Side-chain changes in a minibinder against a Lolliginicoccus anti-sigma factor

The binder covered a mostly helical surface of the Lolliginicoccus anti-sigma factor, running from an acidic patch across a hydrophobic stretch to a polar loop. All structures and binding outcomes described here came from computation, not measurement.

Target sequence: MIARNTSSAQRGISVDISIRADIHYLPVFREVVKSVAQASGFDADGIDDVQLAVDEVAATLIEITADGSEVSCSLEDNGGELCVTMTSECAAAPLPRSNSFRWHVVRTLADDLDWHQDAVSEKHSLRNEKCPTTTVQIVKRKALPTCE

Starting binder, 70 residues: PSRFAEYVDQEEIRQIRKIVRRAPRYFSPRNIRIILRILEIFYEETGDPEIRRELKPIIEELERALRNLQ

Predicted structure:
């Protein structure tokens, strides 16, 4: 098996996946995230935290994504932390408020949460414009190893 | 500064119920404890008795799920 590109002379894991924006595909996402977190050296608590955080972000993005479009995910291990970037490829609604229950869950689980969203307009001309995208990034730092 | 409870409405309750229904199948005891902590904050901080009344059975459902998993 040929691993996907690793950035900058490092040996970290880099995985890109896409799923249809349908909640029934979320379990596939959950399994991939678990595998990547395990391979990156997270302990059981870290894996649990990443899985729930990613689950909530993916569910949110699925809810705002236009029918027939996708949610993509990039997982990148840079040696000290796992960076998960998730994108709605065609956003039909804005993200929920930053103070929503879901965002509080994600902030509790991840070490960093950030997002960027293109303007979403109900009067968007489907024929003449690219779909707006919305991206959410979470970062989870690895526990420091015990020196032994 | 406005906290969780100030904008909790029936749509937020609906979303919370969706999350909680997934919990027995997908969430670890650790995940459930974290969700419970956040729900308890919502419960304590809301000034709306209807929202509080809706949250209480959800919290109890999660507490039961946590007991069954431990």
């Amino acid at each position: 098996m040929i691993a996907r590109n690793t950035s900058s002379a490092q040996r970290g894991i880099s995985v890109d996946i896409s799923i249809r924006a349908d909640i029934h595909y979320l379990p596939v996402f959950r399994e991939v995230v678990k595998s990547v977190a395990q391979a990156s050296g997270f302990d059981a608590d870290g894996i649990d935290d990443v899985q729930l955080a990613v689950d909530e972000v993916a569910a949110t993005l699925i809810e705002i994504t236009a029918d027939g479009s996708e949610v993509s995910c990039s997982l990148e291990d840079n040696g000290g932390e796992l960076c998960v970037t998730m994108t709605s490829e065609c956003a039909a609604a804005p993200l929920p408020r930053s103070n929503s229950f879901r965002w509080h869950v994600v902030r509790t689980l991840a070490d960093d949460l950030d997002w960027h969203q293109d303007a979403v307009s109900e009067k968007h001309s489907l024929r003449n414009e690219k779909c707006p995208t919305t991206t959410v990034q979470i970062v989870k730092r690895k526990a420091l190893p015990t020196c032994e | 500064p406005s906290r969780f409870a100030e904008y909790v409405d029936q749509e937020e309750i609906r979303q919370i119920r969706k999350i909680v229904r997934r919990a027995p199948r997908y969430f670890s005891p650790r995940n459930i404890r974290i969700i419970l902590r956040i729900l308890e904050i919502f419960y304590e901080e809301t000034g709306d008795p209807e929202i509080r009344r809706e949250l209480k059975p959800i919290i109890e459902e999660l507490e039961r799920a946590l007991r069954n998993l431990q």

Two binder helices gathered hydrophobic side chains around target F101, and the start of the second lay against target D45, D48 and D49. Each round changed the working design, meaning the best so far, and was compared with it.

Round 1 combined F4Q, N31V and F42I, and ranked far lower. In the second helix, binder N31 had hydrogen-bonded to the backbone of target D48, whereas valine could only rest against D48 and L52. Binder Q4 and I42 still met target H104 and F101, respectively. The lost hydrogen bond and the lost aromatic rings were all plausible costs.

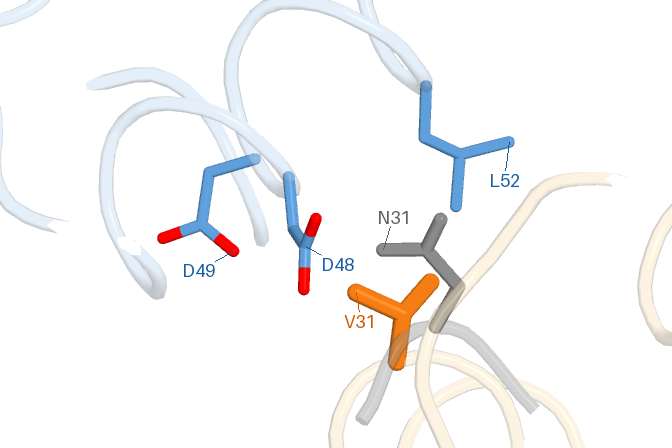
N31V beside target D48, D49 and L52, with the old side chain gray, the new one orange and target residues blue. Only one of the repeated predictions is pictured each time, with dashes for its possible hydrogen bonds; a bond that most other predictions lack is treated as absent in the text.

With I16R and I34L in round 2, the modelled interaction got much weaker. Binder R16, in the first helix, still touched target F101 but brought a charge into a hydrophobic cluster. In the second helix, I34 had sat against target T108 and L109, while the differently branched leucine only grazed D49 and L109.

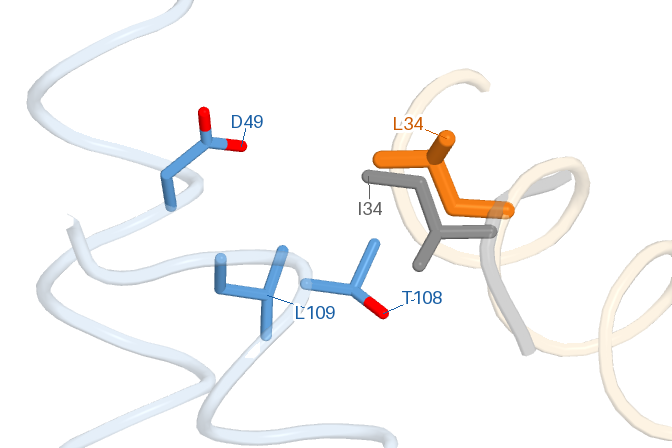
I34L with target D49, T108 and L109.

Round 3 tried E12W, Y26Q and I35Y, and ranked far lower. Binder W12 lay against target F101 without glutamate's hydrogen bond to its backbone, and Q26 nearly lost contact with target R30. Binder Y35 kept target L52, reached F101 and V105, and hydrogen-bonded to E56, but these additions did not rescue the combination.

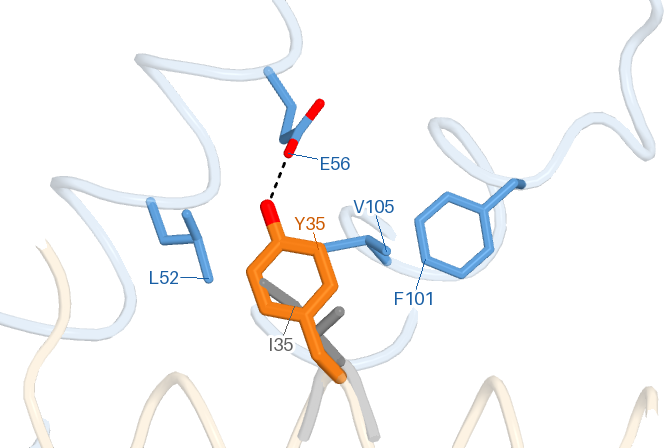
I35Y among target L52, E56, F101 and V105.

Y7N and I35P, in round 4, left the ranking about level and were not kept. Binder loop residue 7 gave up its hydrogen bonds to the backbone of target N99 and S100, and P35 only brushed target L52, F101 and V105. Since proline also tends to disrupt helices, the contacts did not explain this tolerance.

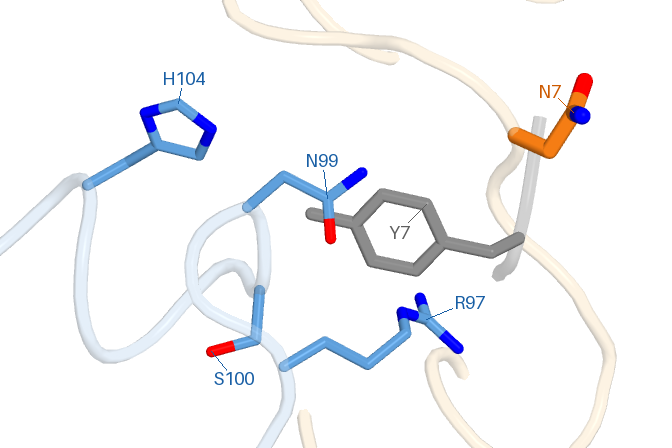
Y7N near target R97, N99 and S100.

In round 5, I19T and N31E made the modelled interaction much weaker. The smaller, polar T19 lost the first helix's contact at that position with target E56 and F101. Binder E31 formed a salt bridge with target R30, but lost the backbone hydrogen bond to D48 and placed a negative charge beside that aspartate.

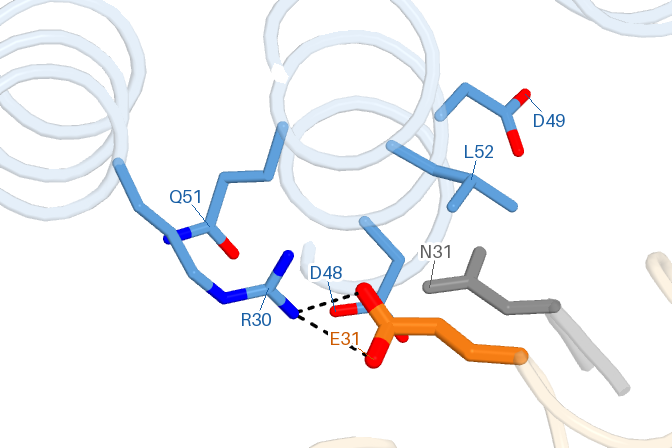
N31E with target R30, D48 and L52.

Round 6 introduced I35V, I38S and L39W into the second helix, and ranked far lower. The original residues had together covered target L52, F101, H104 and V105. The variant could not be placed reliably, so its contacts were unknown; shrinking two side chains and enlarging another may have spoiled this hydrophobic face.

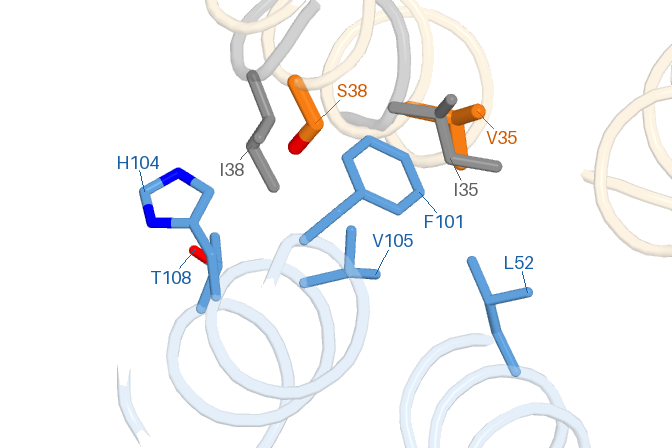
I38S and I35V with target L52, F101, H104 and V105.

Y26V, R30G and F42E followed in round 7, and the modelled interaction weakened sharply. Binder V26 still touched target R30, but G30 lost the salt bridges to target D45 and D49, and E42 no longer held F101. A new salt bridge between binder D9 and target R97 apparently could not offset losses on both the acidic and hydrophobic patches.

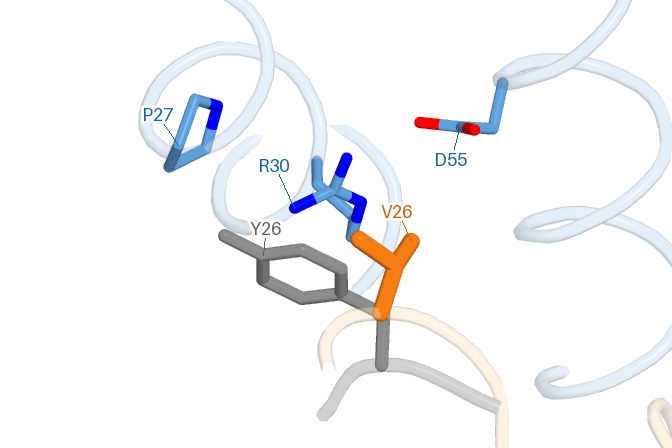
Y26V near target P27, R30 and D55.

Round 8 paired E6I with E12D, ranked higher and became the working design. Binder loop position 6 had no lasting contact before or after. In the first helix, the shorter D12 kept the hydrogen bond to the backbone of target F101 and added a salt bridge to R97, which binder D9 also engaged. That made E12D the likelier contributor, although it was not tested alone.

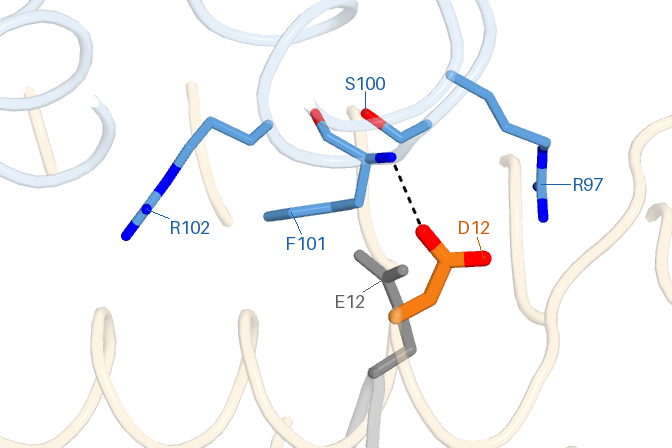
E12D with target R97, S100, F101 and R102.

The round 9 variant, R30I with N31K, ranked far below the new working design. It had no dependable placement from which to read contacts. Isoleucine could not reproduce arginine's salt bridges to target D45 and D49, and lysine replaced the amide that had bonded to the D48 backbone, so either change might have mattered.

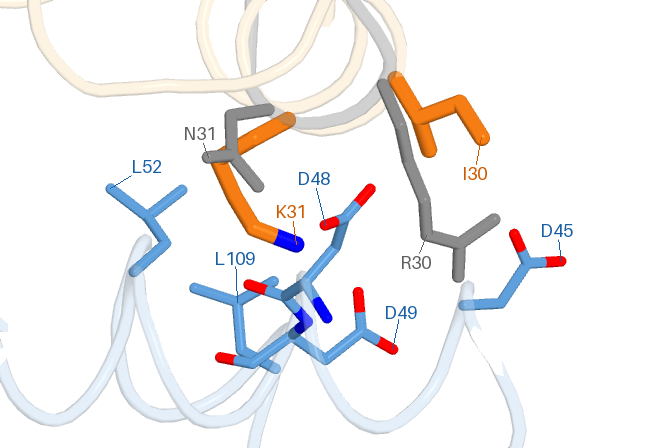
N31K and R30I laid onto the earlier design's pose, near target D45, D48, D49 and L52.

Round 10 brought R30K and I38E, and a much weaker modelled interaction. Binder K30 stayed positive but paired with target D48 instead of D45 and D49. Binder E38 hydrogen-bonded to target H104 while still lying against F101, V105 and T108, where shielding a carboxylate from water was probably costly.

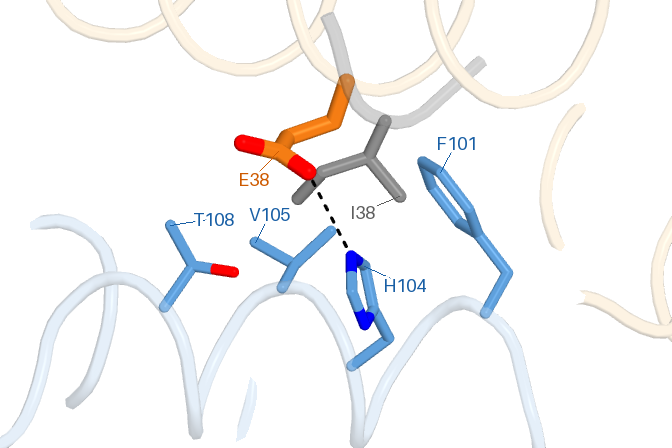
I38E among target F101, H104, V105 and T108.

After Y26D and I38L in round 11, the ranking was essentially unchanged, and the working design stayed. Binder D26 gained a salt bridge with target R30, while L38 kept target F101 and V105 but lost H104 and T108. A gain and a loss may have cancelled, or both may have been minor.

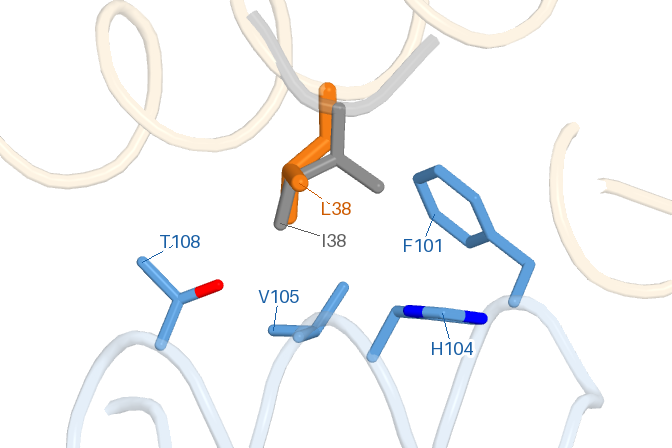
I38L with target F101, H104, V105 and T108.

Round 12 tested K18G and S28T, ranked about the same and was set aside. In the loop between the helices, binder T28 preserved serine's hydrogen bond to target D48 and added some packing there. Binder G18 lost the salt bridge to target E63, suggesting that this pair contributed little.

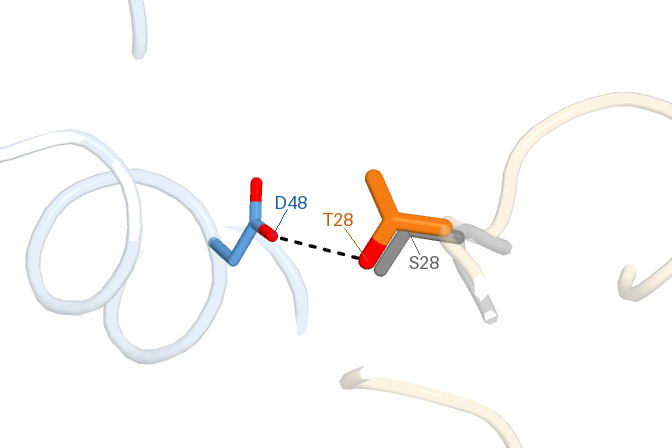
S28T beside target D48.

In round 13, V8P, N31Q and I38W strengthened the modelled interaction, and all were carried forward. The longer amide of binder Q31 kept the bond to the backbone of target D48 and also hydrogen-bonded to target R30 and Q51. Binder W38 covered target F101, H104 and V105 and hydrogen-bonded to T108, offering a polar group without glutamate's charge. Binder P8 only skimmed target R97, so the other two changes seemed more influential, though none was isolated.

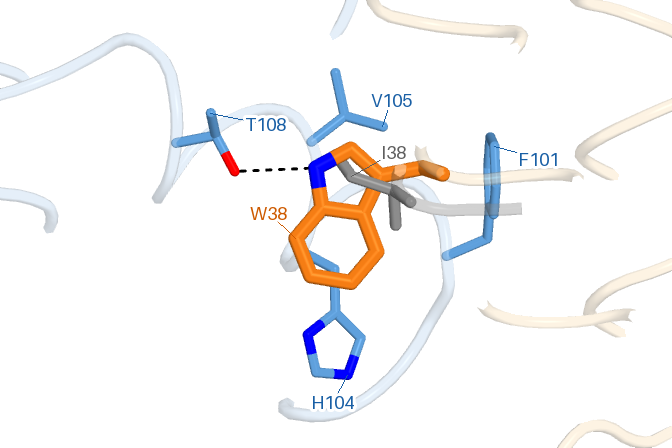
I38W among target F101, H104, V105 and T108.

R22Y and F42L ranked lower in round 14. In the first helix, binder R22 had formed a salt bridge with target D55 despite lying near the positive R30 and R102. Tyrosine removed attraction and repulsion alike and scarcely reached target I23. Binder L42 kept target F101 but lost the H104 contact made by the larger ring.

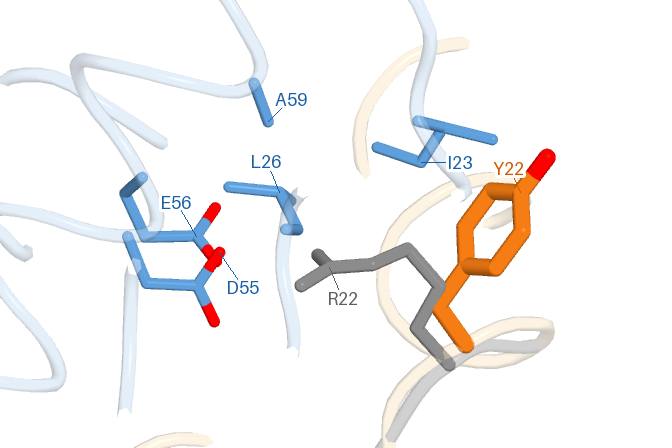
R22Y near target I23, L26, D55 and E56.

Round 15 made Y7V and R30Y, ranked higher and replaced the working design. Binder residue 7 now hydrogen-bonded to target R97 through its backbone, which valine preserved. Binder Y30 gave up the salt bridges but lay across target D45, D48 and D49 and hydrogen-bonded to D49. Broad packing with a polar tip apparently could stand in for positive charge here.

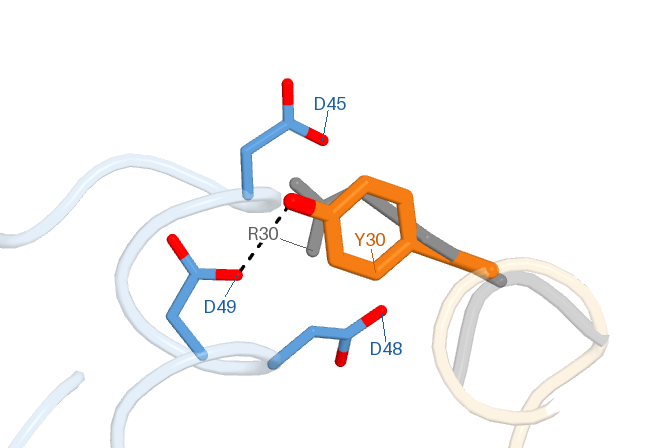
R30Y with target D45, D48 and D49.

With D9Y and K18S in round 16, the modelled interaction got weaker. Binder Y9 lost the loop's salt bridge to target R97, and S18 traded the salt bridge with target E63 for a hydrogen bond to R102. Because removing K18 had been tolerated in round 12, losing D9 was the likelier cause.

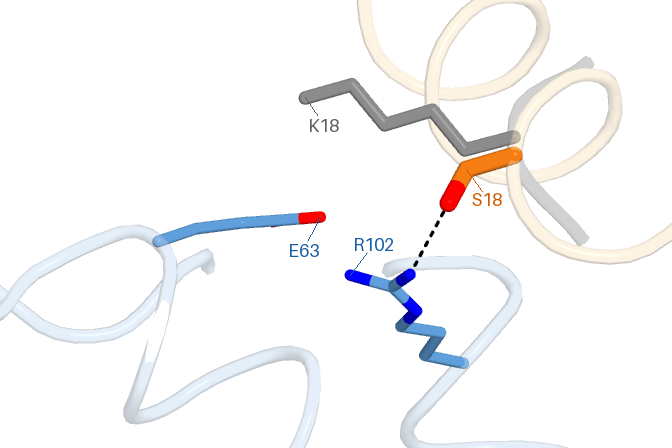
K18S near target E63 and R102.

The best design overall came from round 15. It carried E6I, Y7V, V8P, E12D, R30Y, N31Q and I38W, ranked far higher than the start and had a confidently predicted interface.

Final binder: PSRFAIVPDQEDIRQIRKIVRRAPRYFSPYQIRIILRWLEIFYEETGDPEIRRELKPIIEELERALRNLQ

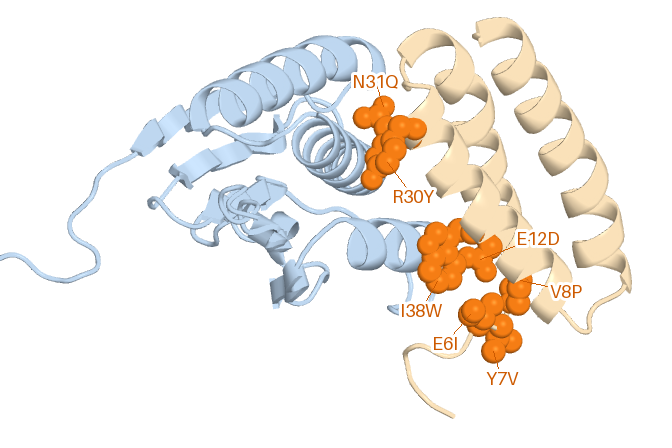
The final complex, with the target pale blue, the binder pale orange and side chains that differ from the start as orange spheres.

Since changes always came in groups, preferences at single positions remained inferences. The predictions favored a hydrophobic face around target F101, built from binder I16, I19, I35, W38, L39 and F42, with I34 alongside on target L52 and L109. Target R97 was best met by acids at binder 9 and 12. At the acidic patch, they favored neutral hydrogen-bonding side chains on the binder: a hydroxyl at 28, tyrosine at 30 and glutamine at 31. Binder R22 supplied a partner for target D55.

Binder positions 7 and 18 appeared more forgiving, and 26 and 35 gave mixed results. The predictions argued against charged or small polar residues at binder 16, 19, 38 and 42, against giving up the ring at 42, the arginine at 22 or the acids at 9 and 12, and against replacing the amide at 31 with a charged or purely hydrophobic side chain.